# Mutations at the interface between a nanobody and CutA

The surface covered by the nanobody combined a helix bearing both nonpolar and polar side chains, a neighbouring stretch of loop rich in charges, and an exposed tryptophan on a strand. It belonged to the divalent-cation tolerance protein CutA from the Bacteroidota/Chlorobiota group. All structures and changes in binding described here were computed, and none was measured.

Target sequence: MGTEFILVLTTIEKYLNAVQIAKVLIAEKLAACCTILQNATSFYEWQGALEDRKENVLLIKTTKVKFEALRNRIVELHTDKVPEIISVKIDDGLKEYLSWVEATTM

Starting nanobody: QVQLVESGGGLVQAGGSLRLSCAASGFTFSKTNMHWYRQAPGKEREWVAAISNDSIFIHYADSVKGRFTISRDNAKNTVYLQMNSLKPEDTAVYYCNVDLKEEDRPSRSYWGQGTQVTVSS

In silico complex, binder last:
């Protein structure tokens, strides 16, 4: 089939910013569903120092063709200079759910 | 340089009201989301309320929902917290907060000096 479905992950420290991103992406039909997982802790190195922070993880369900617009919109709304925005291909899923994802993002 | 200056705190009886203000300077206020936090004696700082740059998205902690109202005036670079039906449990130092993008790090959090709110029974 021609439609590629993706799961996009992004992380952000403040909950309101996560909510803003989720609602904006849905209202603009860039995503079908955004789930926010609170109270994550991220560990990473930045400029030679080990850092950690509490963050919210957004799980964003959409289609491949929407990725560029979605990414650009998240960059505009995000508070990090270089935000984590990555996609994973959805290999398979409930057909009715995936059809809804496609229809909702048209 | 970034500055956040809170005002409007004071002593008030339970059931009363106060309006806090936070004057912001040194950044493009109209492009940022703003937050209020509070810290009671002997407790961790806790989040209270947040408002998006355009006031479309507003969120409150459960403990203040229905009693507190956050708002902003982008022309005056000011965010407000209207606090109604105050309880002794609302006694705390209230801080406003903003996160900004920085060239030399992922982001940076800025805080005001705080304003004391004391609610007596």

Residues were numbered sequentially along each chain, without an antibody numbering scheme. At the outset, the nanobody's CDR1 and CDR2 faced the target helix around L16 and Q20, while CDR3 reached target K14, W46 and the T79–K81 loop. Every mutation was in the nanobody, and each candidate was built on and compared with the parent sequence, meaning the best design up to that point.

## CDR2 along the helix and the tip of CDR3

I58G removed a CDR2 side chain that only grazed target L16. Predicted binding was reduced, and no reliable pose emerged. Since so little direct contact was at stake, the isoleucine may have served to support CDR2, which a flexible glycine would do poorly.

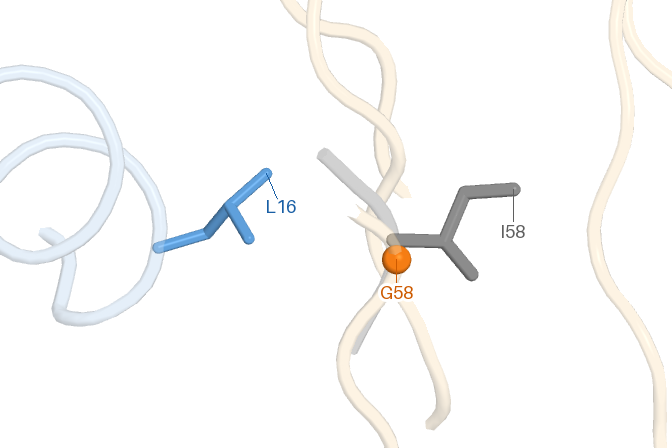
I58G near target L16, with the old side chain in gray, the new one in orange and target residues in blue. Dashes in these pictures mark polar contacts in a single prediction; the description keeps to bonds found in a majority of the models.

A50Q enlarged a CDR2 residue that rested against target L16. This candidate underperformed badly in silico and could not be placed on the target with confidence. The space beside the leucine probably suited a methyl group but not a long polar side chain.

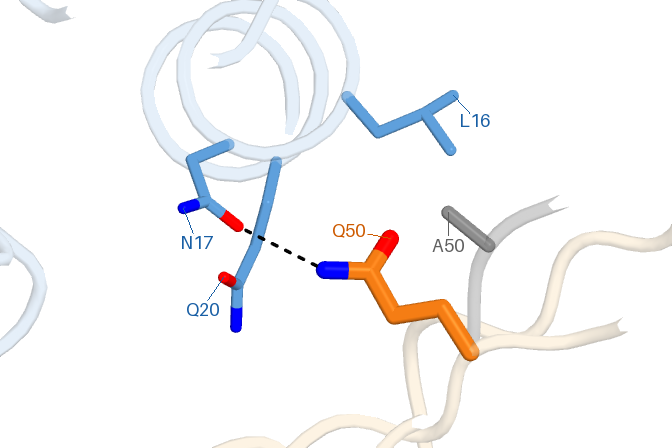
A50Q with target L16, N17 and Q20.

In CDR3, R105T replaced an arginine in marginal contact with target W46 and K81. Predicted binding was essentially unchanged, and the parent sequence was retained. Threonine touched the same residues just as lightly, suggesting that this side chain contributed little at that stage.

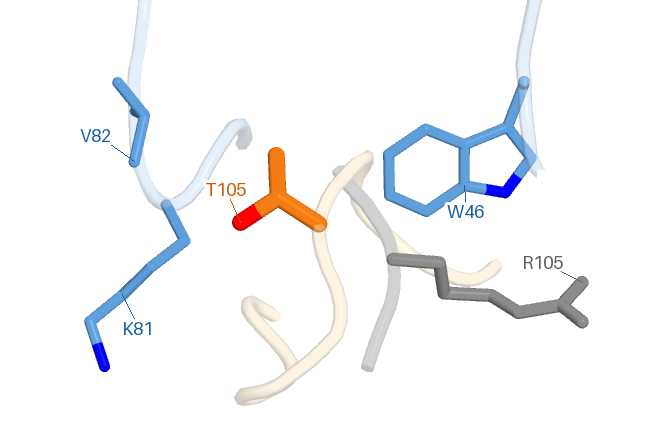
R105T with target W46, K81 and V82.

A50N+N53G altered the alanine against target L16 together with an asparagine that skimmed target Q20. The pair was predicted to diminish binding sharply, leaving no dependable pose. Although the effects could not be separated, the result agreed with A50Q in pointing to poor tolerance of a larger, polar residue at position 50.

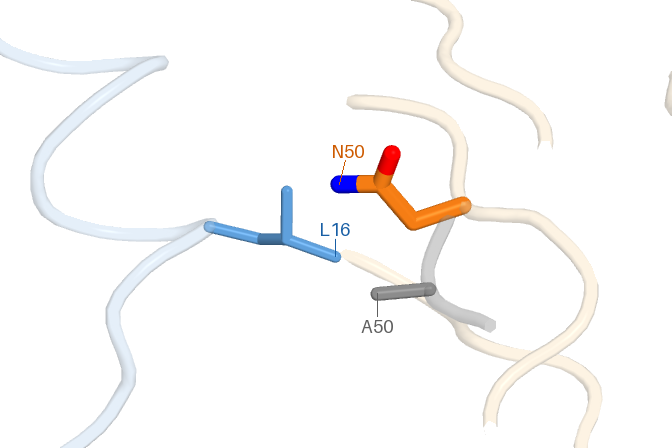
A50N beside target L16.

H59V exchanged a CDR2 histidine that lay against target Y15. Predicted binding was improved, and the candidate became the parent sequence. Valine kept that contact and also met target L16 and V19, while nanobody framework residue Y37 settled against target K14. A compact aliphatic group probably matched this nonpolar part of the helix better than the polar imidazole had.

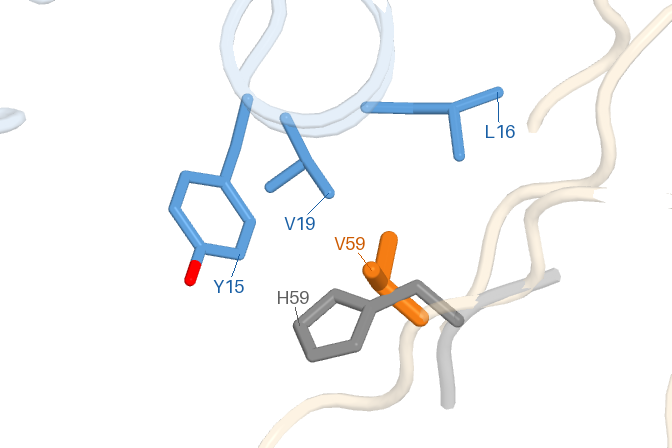
H59V with target Y15, L16 and V19.

F57S+N97W changed the CDR2 phenylalanine covering target Q20, K23 and V24, and the CDR3 asparagine hydrogen-bonded to target K14. It fell far below the parent sequence in silico, with no trustworthy pose. Either stripping the aromatic cover from the helix or forcing an indole into the polar site around the lysine could have been responsible.

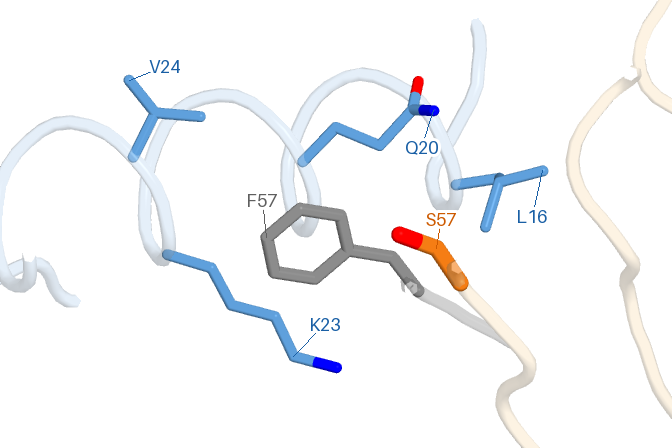
F57S with target L16, Q20, K23 and V24.

I58F put an aromatic ring in place of the isoleucine at the fringe of target L16. Predicted binding was reduced. Phenylalanine made no closer contact, and although nanobody N53 gained a hydrogen bond to target Q20, nanobody Y37 left target K14. With both glycine and phenylalanine disfavoured, the branched shape of isoleucine seemed to suit the local structure of the nanobody.

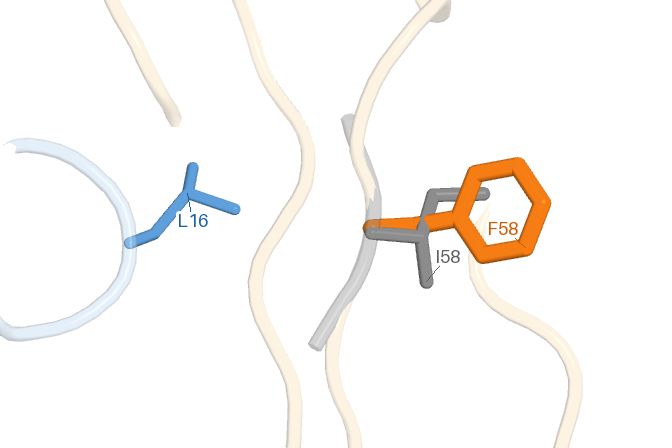
I58F near target L16.

## CDR3 across the aromatic patch and charged loops

P106Y+S107N replaced a proline lying on target W46 and a serine hydrogen-bonded to target D80. The candidate outperformed the parent sequence in silico, and both mutations were carried forward. Tyrosine spread across target Y44, W46 and R53, while asparagine hydrogen-bonded to target E13, T79 and D80. Nanobody R105 also formed a backbone hydrogen bond with target K81, though it came near the like charge of target R53. Broader aromatic packing and a richer polar network were both plausible sources of the gain.

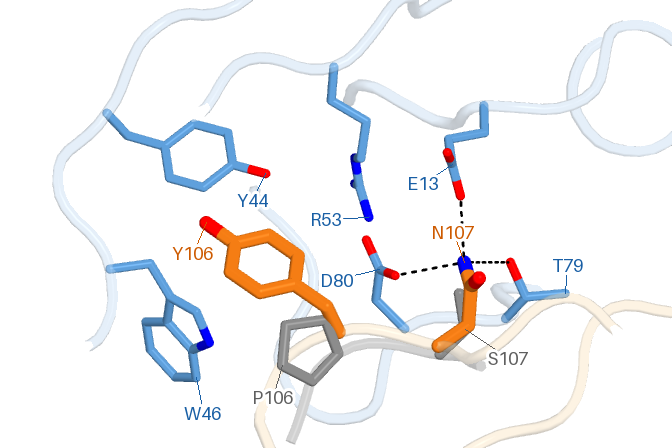
P106Y+S107N with target E13, Y44, W46, R53, T79 and D80.

D99E+R105F lengthened an aspartate that formed a salt bridge with target K14 and touched T79, close to the like-charged E13. It also replaced the arginine, which by then lay on target W46 and V82 and paired with the backbone of K81 and V82. Predicted binding was greatly reduced. Glutamate kept the salt bridge but pressed against target E13, which lost its hydrogen bond to nanobody N107. Phenylalanine preserved the packing and backbone pairing but lacked arginine's extra hydrogen bond to the target V82 backbone. Crowded negative charges, that missing bond, or both may have been the cause.

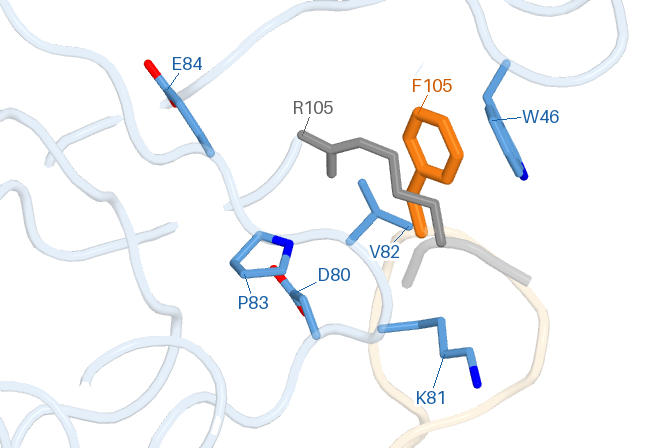
R105F with target W46 and the D80–E84 loop.

D104E+S109E extended an aspartate resting on target W46 and added a charge where serine had brushed target K14. The pair was predicted to boost binding and entered the parent sequence. Nanobody E104 stayed on the tryptophan, and E109 formed a salt bridge with the lysine. Nanobody H35 also reached target L16, and nanobody K101 gained a hydrogen bond to the target H78 backbone. The added salt bridge was the most obvious explanation, although neither mutation was examined alone.

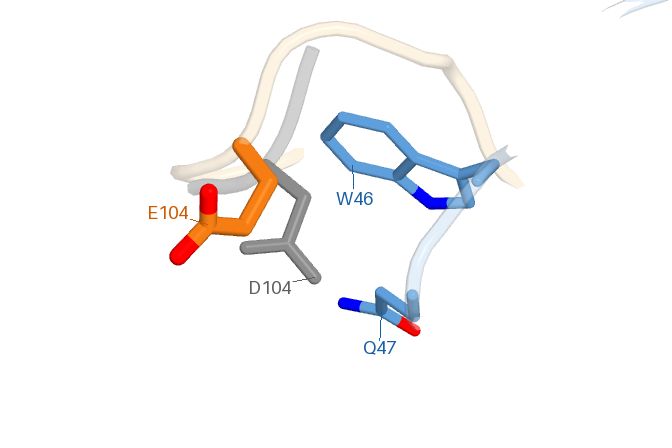
D104E with target W46 and Q47.

K101R+Y106L changed a lysine that hydrogen-bonded to the backbone of target V75 and H78 and lay along T79–K81, together with the tyrosine on target Y44, W46 and R53. It underperformed by a wide margin in silico. The pose shifted, leucine found no stable contact, and arginine turned to a salt bridge with target E13, near the positive K14. Nanobody N33 also lost its hydrogen bonds to target N17 and Q20. Giving up two anchors at once probably unseated the nanobody.

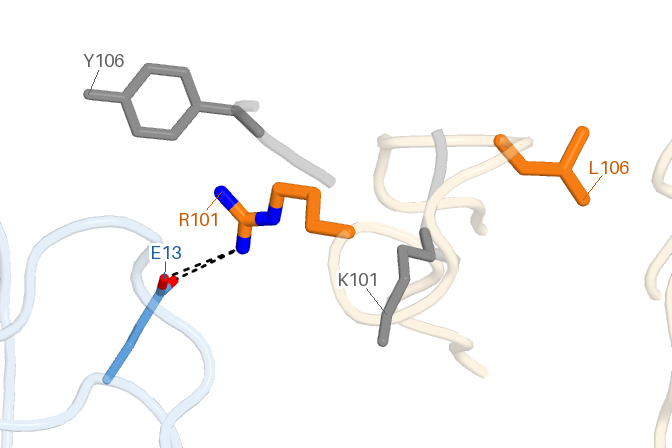
K101R+Y106L with target E13, the old nanobody laid onto the new pose.

## CDR1 and CDR2 at the helix, and the flanks of CDR3

N33F+E103T replaced the CDR1 asparagine that touched target L16 and hydrogen-bonded to N17 and Q20, along with a glutamate then barely reaching target K81. Predicted binding dropped steeply, and the pose was uncertain. Phenylalanine could not supply the asparagine's hydrogen bonds and may have been too bulky, though a contribution from E103T was not excluded.

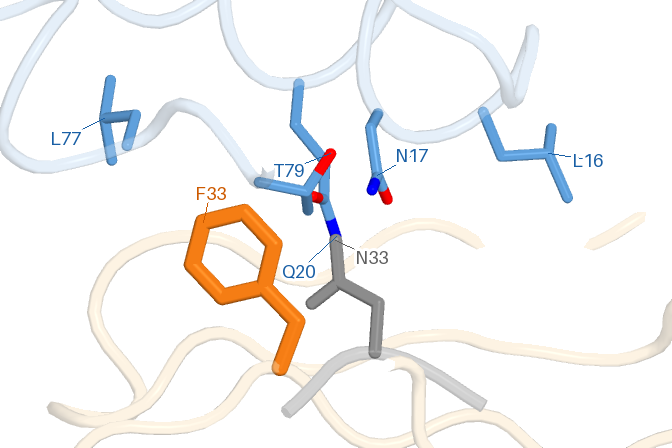
N33F with target L16, N17, Q20, L77 and T79.

K101R+E104L paired a change at the lysine bound to the target V75 and H78 backbone with replacement of the glutamate on target W46. This combination was predicted to diminish binding severely. Arginine retained those hydrogen bonds but no longer lay against target T79 or D80, while leucine stayed on W46 and added contact with V82. Nanobody N33, H35 and D99 each lost an interaction. Both candidates containing K101R fared poorly, suggesting that the slimmer lysine fitted better, but each also carried another mutation.

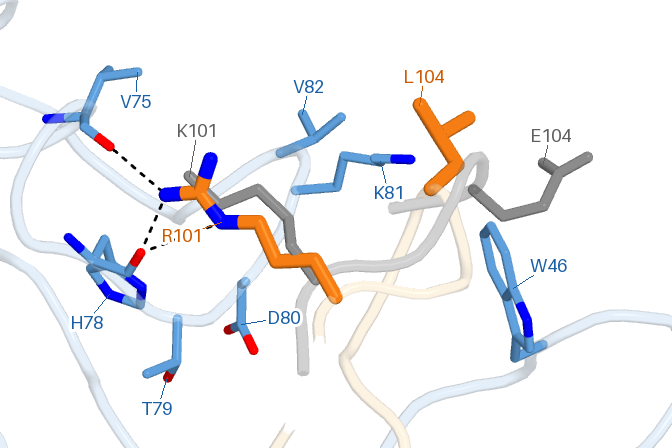
K101R+E104L with target W46, V75 and H78–V82.

F57Y added a hydroxyl to the ring covering target Q20, K23 and V24. Predicted binding was about the same, so phenylalanine stayed. Tyrosine covered the same residues, consistent with the ring providing the useful contact and the hydroxyl adding little.

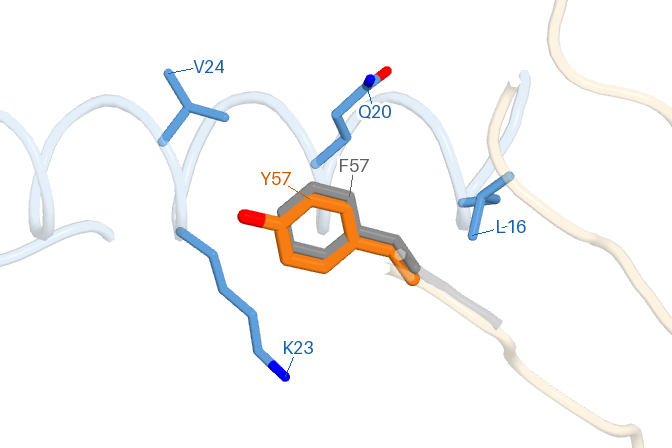
F57Y with target L16, Q20, K23 and V24.

N33Y+R105L removed the asparagine bonded to target N17 and Q20 and the arginine lying on target W46 and V82. The candidate heavily underperformed the parent sequence in silico and yielded no convincing pose. As with N33F, an aromatic ring may have been too large for the polar site on the helix, but losing the arginine could also have mattered.

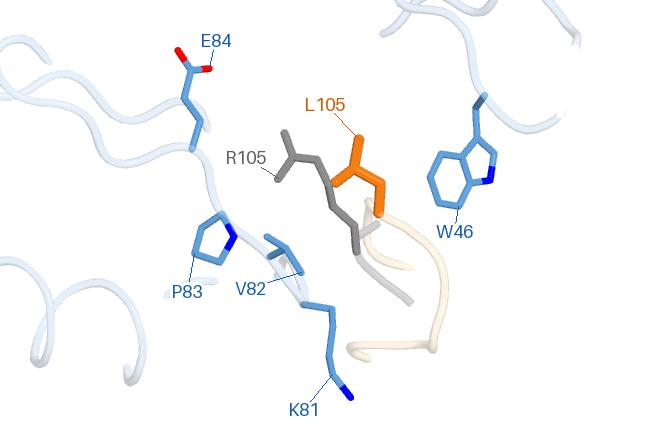
R105L with target W46 and K81–E84.

Y106R+N107S exchanged the tyrosine on target Y44, W46 and R53 and the asparagine bonded to target E13, T79 and D80. A large reduction in binding was predicted. Arginine abandoned the aromatic patch for a salt bridge with target E51. Serine still touched target T79 and kept a backbone hydrogen bond to D80, but the side-chain network was gone, and pairing with the target backbone slipped from nanobody R105 to E103 and E104. The new salt bridge apparently could not offset these losses.

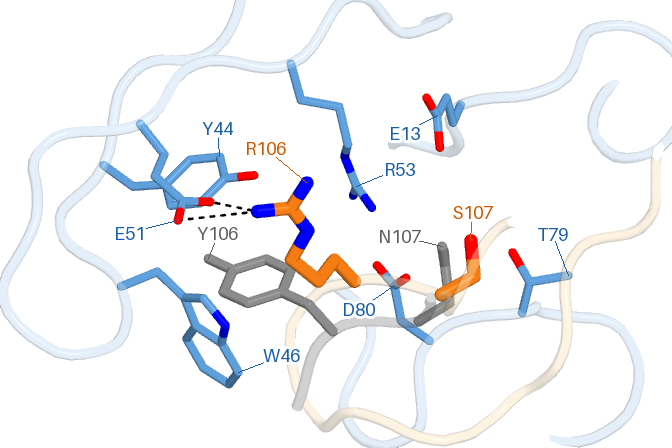
Y106R+N107S with target E13, Y44, W46, E51, R53, T79 and D80.

T32N+E102T changed a CDR1 threonine with no lasting target contact and a CDR3 glutamate at the edge of target K81. Predicted binding was improved, and both mutations were kept. Neither new residue engaged the target more closely. Nanobody E104 gained a hydrogen bond to target Q47, but that bond had also appeared with the neutral F57Y, so the contacts did not explain the gain.

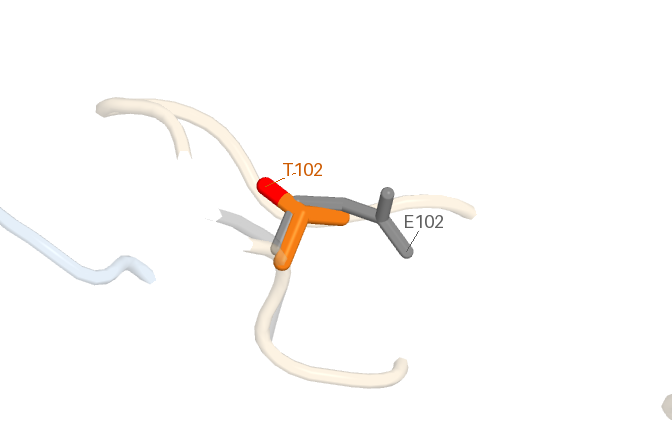
E102T, with no target residue close enough to be drawn.

## The interface as a whole

The best design carried T32N+H59V+E102T+D104E+P106Y+S107N+S109E. Its predicted binding was greatly improved over that of the starting nanobody, and its interface was modelled with confidence.

Final nanobody: QVQLVESGGGLVQAGGSLRLSCAASGFTFSKNNMHWYRQAPGKEREWVAAISNDSIFIVYADSVKGRFTISRDNAKNTVYLQMNSLKPEDTAVYYCNVDLKTEERYNREYWGQGTQVTVSS

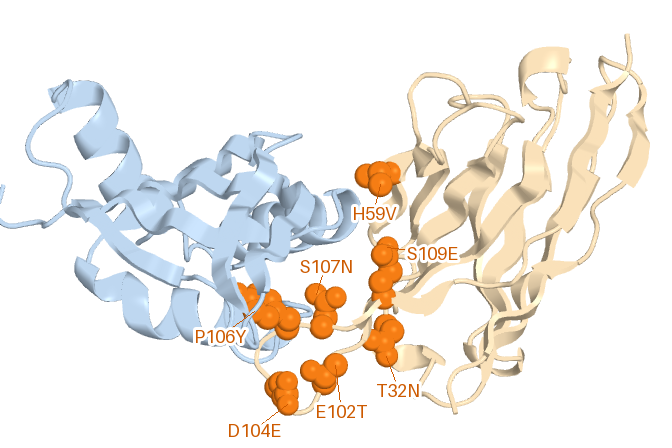
The final complex, with the target in pale blue, the nanobody in pale orange and side chains that differ from the start as orange spheres.

On the target helix, the predictions favoured compact nonpolar residues around Y15, L16 and V19, supplied by nanobody A50 and V59, with isoleucine retained at 58. They favoured a ring at position 57 over target Q20, K23 and V24, and a small hydrogen-bonding residue at 33 facing target N17 and Q20.

In CDR3, the best candidates surrounded target K14 with N97 and the acidic D99 and E109. They placed a lysine at 101 against the target V75 and H78 backbone, and an asparagine at 107 among target E13, T79 and D80. An aromatic side chain at 106 covered target Y44, W46 and R53, with nanobody E104 and R105 also resting on the tryptophan.

The predictions argued against larger polar residues at 50 and against glycine or phenylalanine at 58. Less certainly, because the evidence came from paired mutations, they also disfavoured aromatic residues at 33 or 97, a longer acid at 99, arginine at 101, and loss of the rings at 57 and 106.